The target was the bacterial small ribosomal subunit protein uS8.

Target sequence: MMDPIADMLTRIRNAAMAKKKEVLVPYSRIKFEIAKILEKERYVASVGISEEGAKMLILGLKYTDSKSVISSIKRISTVGRRMYIKYGDIKPVLNGFGIMIISTSSGIMTGREAKRAKMGGEVLCEIY

Starting binder: SFKGPEFSKGFLAKALDIAADEATNERAIGAMDLLIHELKRRGGPRNRRLRRRAKAIRRRLRAGVSPAEVRRLMAEAMRILSRMQ

Folding the sequences together gives this model.
Amino acid sequence: MMDPIADMLTRIRNAAMAKKKEVLVPYSRIKFEIAKILEKERYVASVGISEEGAKMLILGLKYTDSKSVISSIKRISTVGRRMYIKYGDIKPVLNGFGIMIISTSSGIMTGREAKRAKMGGEVLCEIY
Amino acid sequence: SFKGPEFSKGFLAKALDIAADEATNERAIGAMDLLIHELKRRGGPRNRRLRRRAKAIRRRLRAGVSPAEVRRLMAEAMRILSRMQ
């Protein structure tokens, strides 16, 4: 069985390694929410949607001095091994310079936002 | 086998920019920790010299400096990053 979130993260990682300007990802609501967080947290430059044919996300990639701003993008909870965290156990990633993305009952948000809201959830991925 | 995290220049530049924007000693120390770690991981004589300079910046931040001085130190850290090999 395919893991669509893992597929998205792999496409981003590969495009960043190849120094591409943007990456295309098949659309889903969850992937769109993840992409918006990456934009807000300054990991990608832009998030767009193409509805011409198959609905696609278009993520503009970001570089400083010809190096990707993304050092690591890692799938945490997988189809075969779900990973959950209580809000009290959420810790800053790399002194707060990285992020954890969590699916909570109130939606997809960063670990910092989830902890502030006193909500645990499924740890989707970690970026730095 | 080396097990520590690896940081791209892009990520470190982002961290230094965030620290400069916030201009607090605590954030700047955190960004310097990441830069110092990566300089050690990459190694070599240039990076060892750069690491010594970065550690001096961190010492000044630990002593407590004004937001204006934090911003100046983050600019110096950015210059260190540009020279990292």
């Amino acid at each position: 069985m395919m893991d669509p979130i893992a597929d998205m993260l792999t496409r981003i990682r590969n495009a960043a390694m190849a120094k591409k300007k943007e990456v295309l990802v098949p659309y889903s609501r969850i992937k769109f929410e993840i992409a918006k967080i990456l934009e807000k947290e300054r990991y990608v430059a832009s998030v767009g949607i193409s509805e011409e044919g198959a609905k696609m996300l278009i993520l503009g990639l970001k570089y400083t001095d010809s190096k990707s701003v993304i050092s690591s993008i890692k799938r945490i909870s997988t189809v075969g091994r779900r990973m959950y965290i209580k809000y009290g156990d959420i810790k800053p990633v790399l002194n707060g310079f990285g992020i954890m993305i969590i699916s909570t009952s109130s939606g997809i948000m960063t670990g910092r936002e989830a902890k502030r809201a006193k909500m645990g959830g499924e740890v989707l991925c970690e970026i730095y | 086998s080396f097990k520590g995290p690896e940081f791209s220049k892009g990520f470190l530049a982002k961290a230094l920019d965030i620290a400069a924007d916030e201009a607090t000693n605590e954030r700047a120390i955190g960004a310097m920790d990441l830069l110092i770690h990566e300089l050690k991981r990459r190694g070599g004589p240039r990076n060892r010299r750069l690491r010594r300079r970065a550690k001096a910046i961190r010492r000044r931040l630990r002593a407590g400096v004004s937001p204006a001085e934090v911003r100046r130190l983050m600019a110096e850290a950015m210059r260190i990053l540009s020279r990292m090999q």

All structures and binding effects here were computed rather than measured, and may be mistaken.

## Round 1: K14R

Lys14, in the binder's first helix, hydrogen-bonded to the backbone of target Glu41 and lay against Arg42 and Tyr43. For this binder, K14R was predicted to be binding-neutral.

Arginine kept those contacts and added a salt bridge to target Glu41, hydrogen bonds to Tyr43 and the Phe97 backbone, and contact with Val69. The cost of pulling polar groups out of water may have offset the gains. The starting design remained the parent, the best design so far and the basis for the next round.

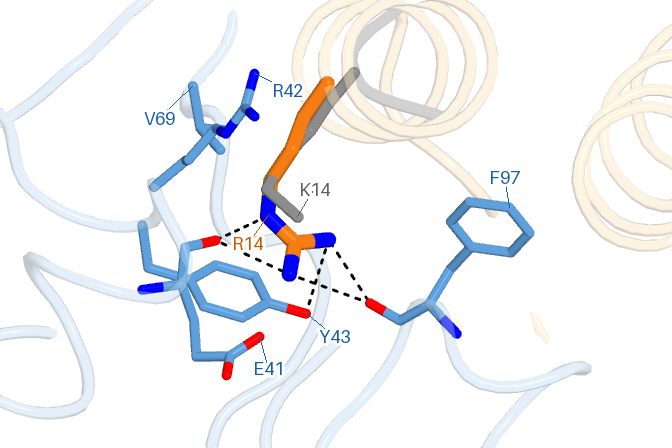
K14R beside target Glu41, Arg42 and Tyr43, with the old side chain gray, the new one orange and target residues blue. Dashes in these pictures mark polar contacts in a single prediction; the text follows the consensus of the predictions, so the two can differ.

## Round 2: P5I

Pro5, in the binder's opening loop, rested against target Tyr128. It seemed from the prediction that P5I left affinity for the target higher.

Isoleucine met the same tyrosine, while binder Phe2 gained contact with target Leu94. Releasing proline's backbone constraint may have let the loop settle better onto this hydrophobic surface. P5I was carried forward.

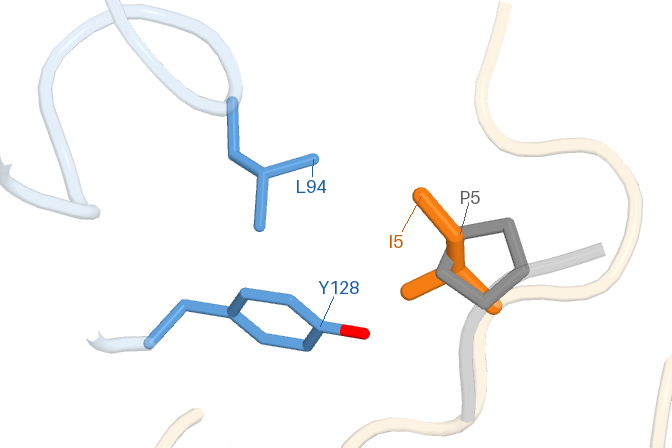
P5I near target Leu94 and Tyr128.

## Round 3: I18L and D21P

In the binder's first helix, Ile18 touched target Arg42 and Phe97, and Asp21 formed a salt bridge with that arginine. As for I18L with D21P, the binder ended up with far worse predicted binding.

Leucine preserved isoleucine's contacts, but proline made no lasting contact. Losing the charge pair and straining the helix were plausible causes, though neither replacement was tested alone.

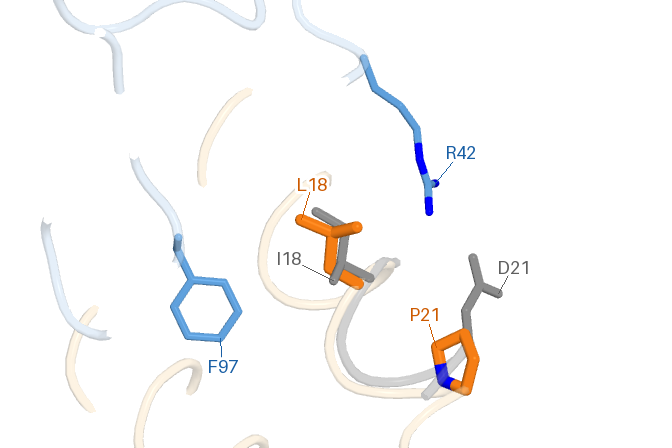
I18L and D21P with target Arg42 and Phe97.

## Round 4: R27E

Arg27, in the binder's second helix, hydrogen-bonded to the backbone of target Asn95 and leaned on Phe97, close to the target's similarly charged Arg112. For this binder, R27E was predicted to hinder binding.

Glutamate kept only the Phe97 contact. It cannot donate a hydrogen bond to a backbone carbonyl, and that loss apparently outweighed any relief from charge repulsion.

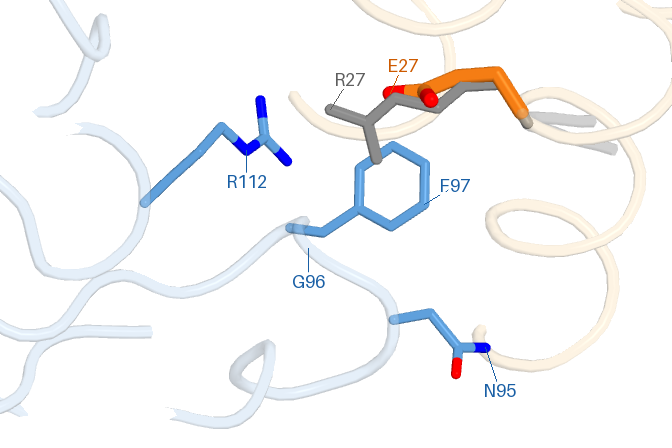
R27E near target Asn95, Phe97 and Arg112.

## Round 5: R27K and A31R

Binder Arg27, the partner of target Asn95, shared the target's Phe97 with binder Ala31, one helical turn along. It seemed that R27K with A31R left modelled affinity far lower.

The binder could not be placed reliably on the target, so there were no new contacts to interpret. One possibility was that a long, charged side chain did not fit where alanine had been, but the lysine could also have contributed.

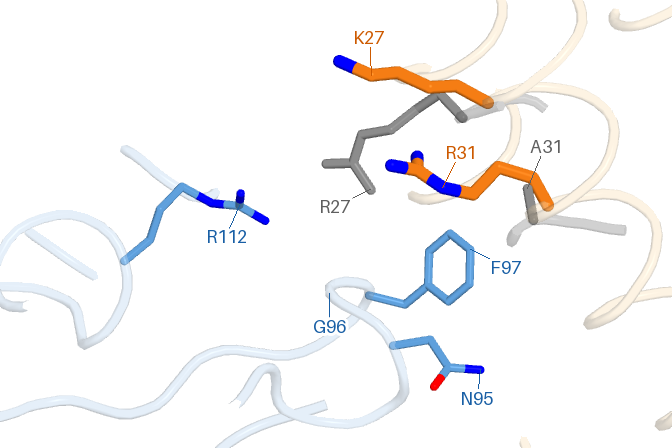
R27K and A31R with target Asn95, Phe97 and Arg112.

## Round 6: A15I

Ala15, in the binder's first helix, also touched target Phe97. As for A15I, the modelled binder ended up binding about as well as before.

Isoleucine met the same ring, and binder Leu34 picked up contact with target Asn95. The site appeared to have room for a larger hydrophobic group without rewarding it, and the parent kept alanine.

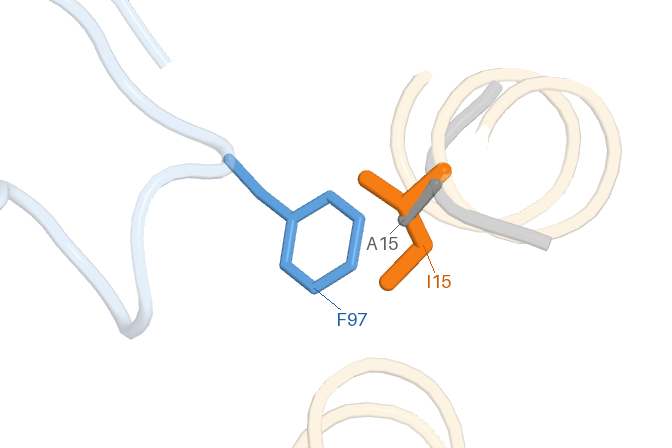
A15I beside target Phe97.

## Round 7: I5M and F11I

Binder Ile5 touched target Tyr128, while Phe11, in the first helix, nestled among target Tyr43, Leu94, Phe97 and Tyr128. For this binder, I5M with F11I hindered computed binding.

Methionine reached target Leu94 as well as Tyr128, but Ile11 retained only Tyr128. The smaller side chain probably left the aromatic cluster underfilled, although the effect of methionine could not be separated out.

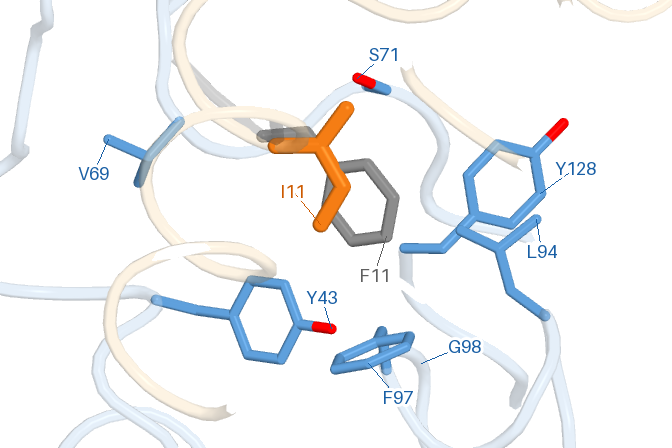
F11I among target Tyr43, Leu94, Phe97 and Tyr128.

## Round 8: S8H

Ser8, in the binder's opening loop, hydrogen-bonded to the backbone of target Ser68 and used its own side chain and backbone to bond with target Ser71. It seemed that S8H left predicted affinity about where it was.

Histidine gave up the side-chain bond to Ser71 but kept the rest, adding a bond to the target's Ile70 backbone and contact with Lys67 and Ser71. The trade looked even, and serine stayed.

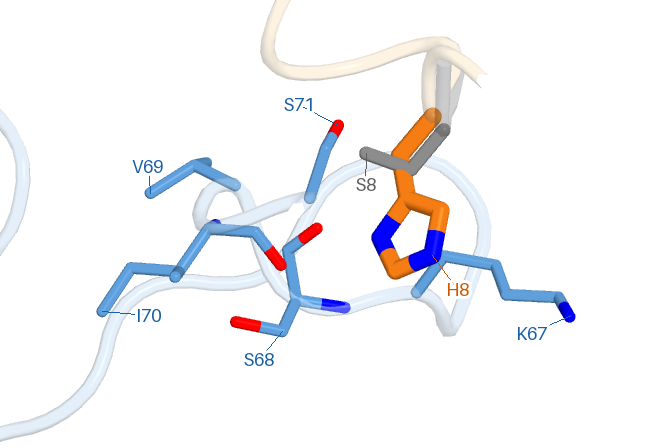
S8H along target Lys67 to Ser71.

## Round 9: I18P and A31L

Binder Ile18 and Ala31 approached target Phe97 from different helices, with Ile18 also touching target Arg42. As for I18P with A31L, the binder ended up binding far worse in the prediction.

Leu31 still met Phe97, but Pro18 lost its hold on the target. Binder Ala15 also left Phe97, and the salt bridge to target Arg42 and binder Arg27's bond to target Asn95 disappeared. Such scattered losses suggested a helix distorted by proline, crowding by leucine, or both.

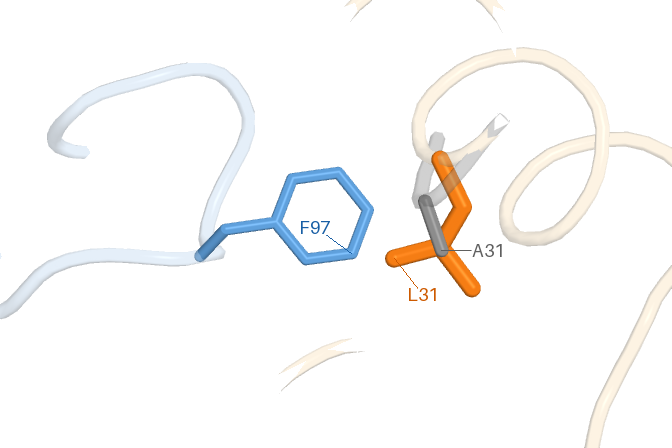
A31L beside target Phe97.

## Round 10: R27Q and G30V

In the binder's second helix, Arg27 and the backbone of Gly30 each hydrogen-bonded to target Asn95. For this binder, R27Q with G30V was expected to hinder binding severely.

Gln27 touched target Phe97, and Val30 lay against Asn95 and Phe97, but neither made a hydrogen bond. Glutamine may have been too short, and valine may have blocked the close approach that glycine allowed.

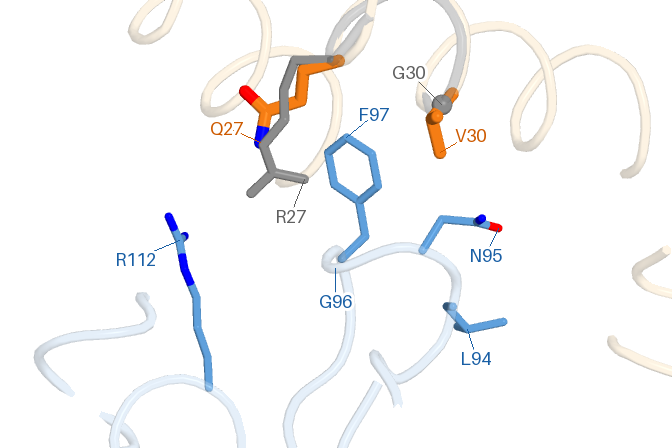
R27Q and G30V near target Asn95 and Phe97.

## Round 11: S8H and K14M

Binder Ser8 bonded to target Ser68 and Ser71, and binder Lys14 to the backbone of target Glu41. It seemed that S8H with K14M left computed affinity roughly unchanged.

Histidine behaved as in round 8. Methionine lost the Glu41 bond but stayed against target Arg42 and Tyr43, suggesting that position 14 did not need a charge so long as a long side chain lay there. Neither replacement was kept.

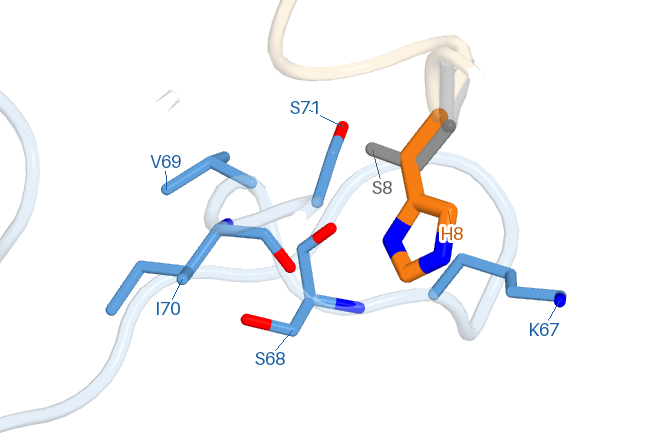
S8H with target Lys67, Ser68, Ile70 and Ser71.

## Round 12: R27Y

The parent's Arg27 still lay against target Phe97 while bonding to the Asn95 backbone. As for R27Y, the binder ended up with worse predicted binding.

Tyrosine preserved the ring contact and lost the hydrogen bond, just as glutamate had. That such different side chains fared alike pointed to the value of arginine's reach and donor geometry.

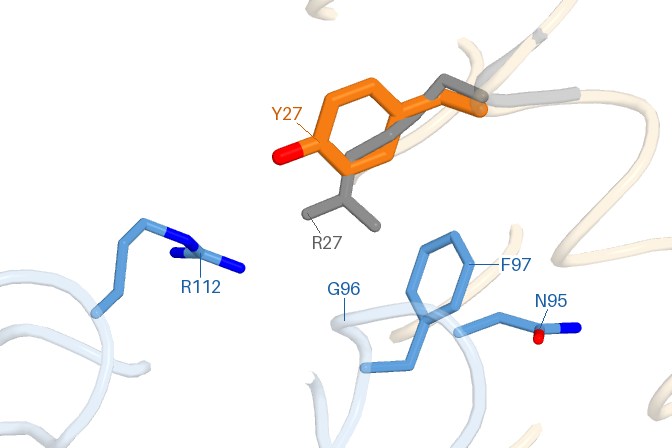
R27Y near target Asn95, Phe97 and Arg112.

## Round 13: S8N

Ser8 tied the binder's loop to target Ser68 and Ser71. For this binder, S8N was modelled as binding-neutral.

Asparagine reproduced serine's hydrogen bonds and also reached the backbone of target Ile70. As with histidine, preserving the backbone links seemed to be enough, and extra bonding brought no clear benefit. The parent was unchanged.

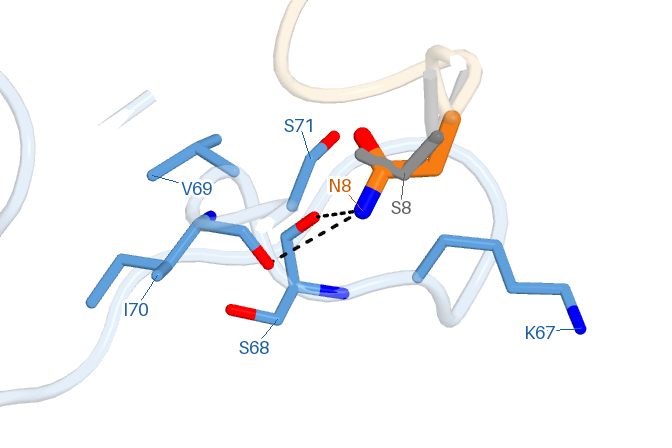
S8N beside target Ser68, Ile70 and Ser71.

## Round 14: S8R and F11V

Binder Ser8 supplied polar links to target Ser68 and Ser71, while binder Phe11 sat in the hydrophobic cluster nearby. It seemed that S8R with F11V left predicted affinity far lower.

Arg8 bonded to the backbones of target Ser68 and Ile70 but no longer to Ser71. Val11 only grazed target Ser71 and Leu94, and binder Phe7 came away from target Tyr128. Neighbouring polar and hydrophobic anchors had probably loosened together.

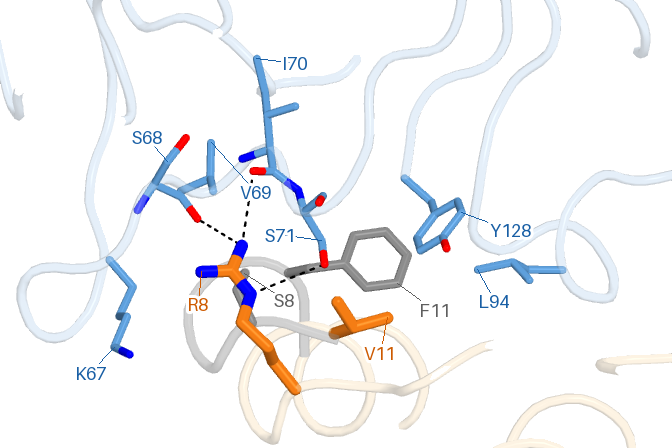
S8R and F11V with target Ser68, Ser71, Leu94 and Tyr128.

## Round 15: I5V and D21E

Binder Ile5 rested on target Tyr128, and binder Asp21 paired with target Arg42. As for I5V with D21E, the binder ended up with better computed binding.

Valine touched target Leu94 as well as Tyr128, and glutamate maintained the salt bridge. A snugger loop or a longer reach to the arginine could have been responsible. Both replacements entered the parent, with the credit unresolved.

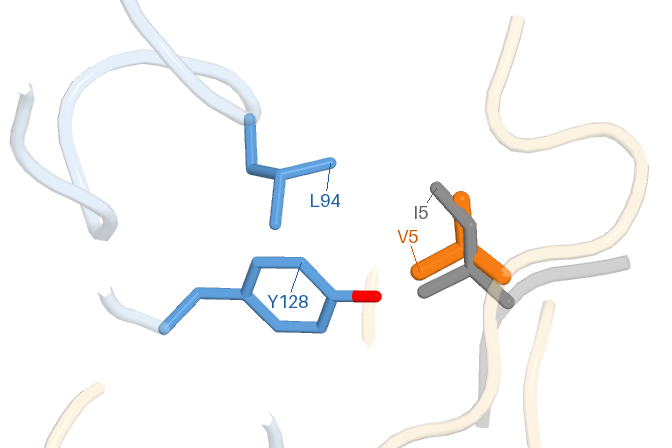
I5V near target Leu94 and Tyr128.

## Round 16: F11W

In the new parent, Phe11 contacted target Tyr43, Phe97 and Tyr128. For this binder, F11W was predicted to hinder binding greatly.

Tryptophan retained Phe97 and Tyr128 and exchanged Tyr43 for target Leu94. That modest shift did not explain so large a drop, though the bigger ring may have fitted the site poorly.

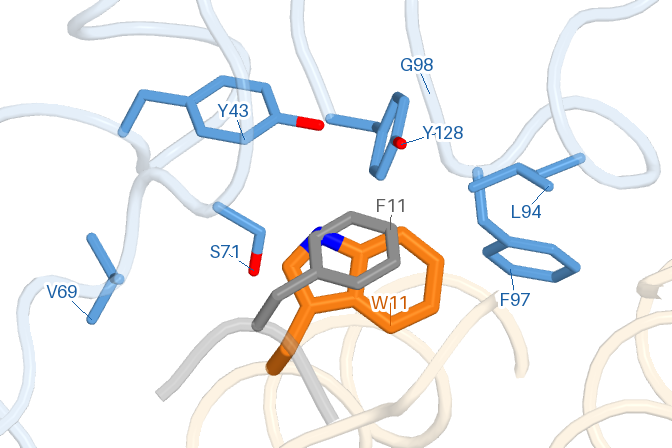
F11W among target Tyr43, Leu94, Phe97 and Tyr128.

## Round 17: E6W and G10Q

Glu6, in the binder's loop, only brushed target Ser71 and Tyr128. Gly10, in its first helix, made similarly faint contact with target Thr64 and Lys67 to Val69. It seemed that E6W with G10Q left modelled affinity lower.

Trp6 hardly engaged, while Gln10 lay against target Lys67 and bonded to the Lys67 and Ser68 backbones. However, binder Ser8 lost its backbone links with Ser68 and Ser71, and binder Val5 left target Leu94. The new contacts may have displaced more useful ones.

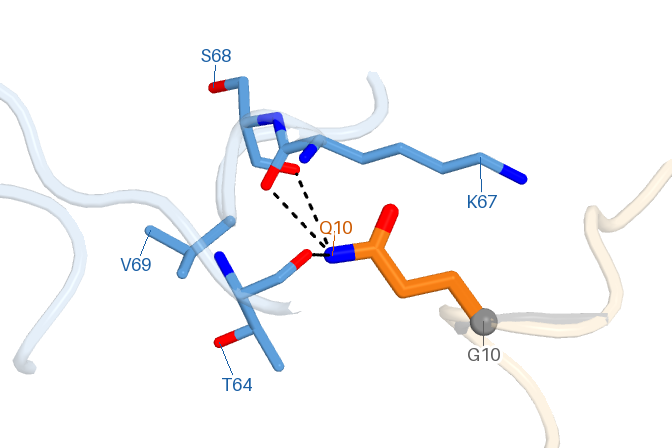
G10Q near target Thr64, Lys67 and Ser68, with the old binder overlaid on the new pose.

## Round 18: S8V

The parent's Ser8 still held its hydrogen bonds to target Ser68 and Ser71. As for S8V, the binder ended up with far weaker predicted binding.

Valine touched only target Lys67, and the hydrogen bonds vanished. Binder Val5, Phe7 and Phe11 lost contact with target Leu94, Tyr128 and Tyr43, respectively. A branched, nonpolar side chain at this polar site probably unseated the surrounding segment.

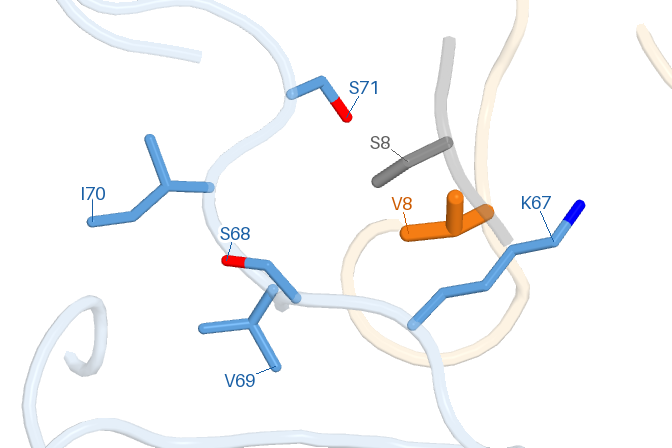
S8V along target Lys67 to Ser71.

## Round 19: V5R

Val5, in the binder's loop, lay against target Leu94 and Tyr128. It seemed that V5R left predicted affinity higher.

Arginine kept the same partners, while binder Phe11 gained target Leu94 and lost Tyr43. Arginine's hydrocarbon stem and flat, charged tip can suit a leucine and an aromatic ring, but no new salt bridge appeared, and the contacts did not settle the reason. V5R was kept.

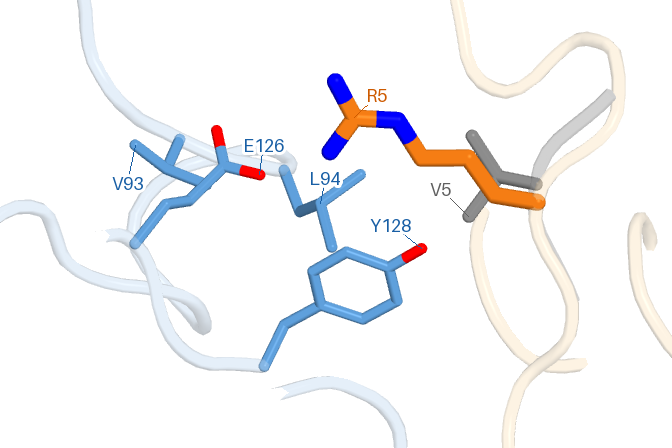
V5R near target Val93, Leu94, Glu126 and Tyr128.

## What the target wants

The best design came from round 19. It differed from the start by P5R and D21E, had a confidently modelled interface, and was predicted to bind far better than the starting binder.

Final binder: SFKGREFSKGFLAKALDIAAEEATNERAIGAMDLLIHELKRRGGPRNRRLRRRAKAIRRRLRAGVSPAEVRRLMAEAMRILSRMQ

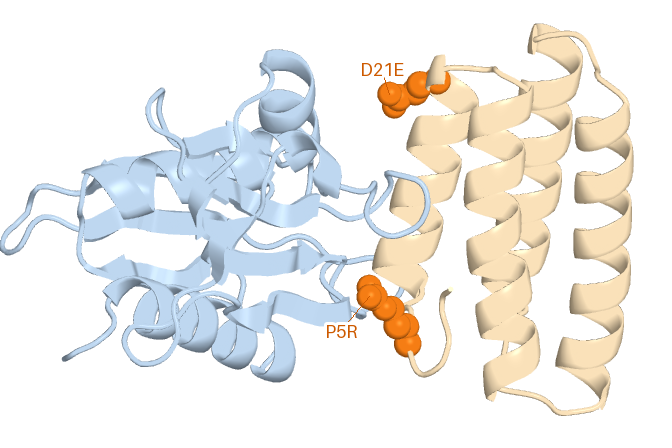
The final complex, with the target pale blue, the binder pale orange and side chains that differ from the start as orange spheres.

The predictions favored covering the target's Leu94, Phe97 and Tyr128, with phenylalanine at binder position 11 and nonpolar support from positions 2, 7, 15, 18, 31 and 34. Tryptophan at 11 fared badly, as did pairs that put smaller residues there. At position 5, isoleucine improved on proline, and arginine on valine.

Around that patch, they favored serine, asparagine or histidine at binder position 8 for target Ser68 and Ser71, an acidic residue at 21 for target Arg42, and arginine at 27, probably with glycine at 30, for target Asn95. Binder positions 14 and 15 tolerated the replacements tried. The predictions argued against valine at 8 and, on the weaker evidence of paired replacements, against proline in the first helix or added bulk at 10, 30 and 31.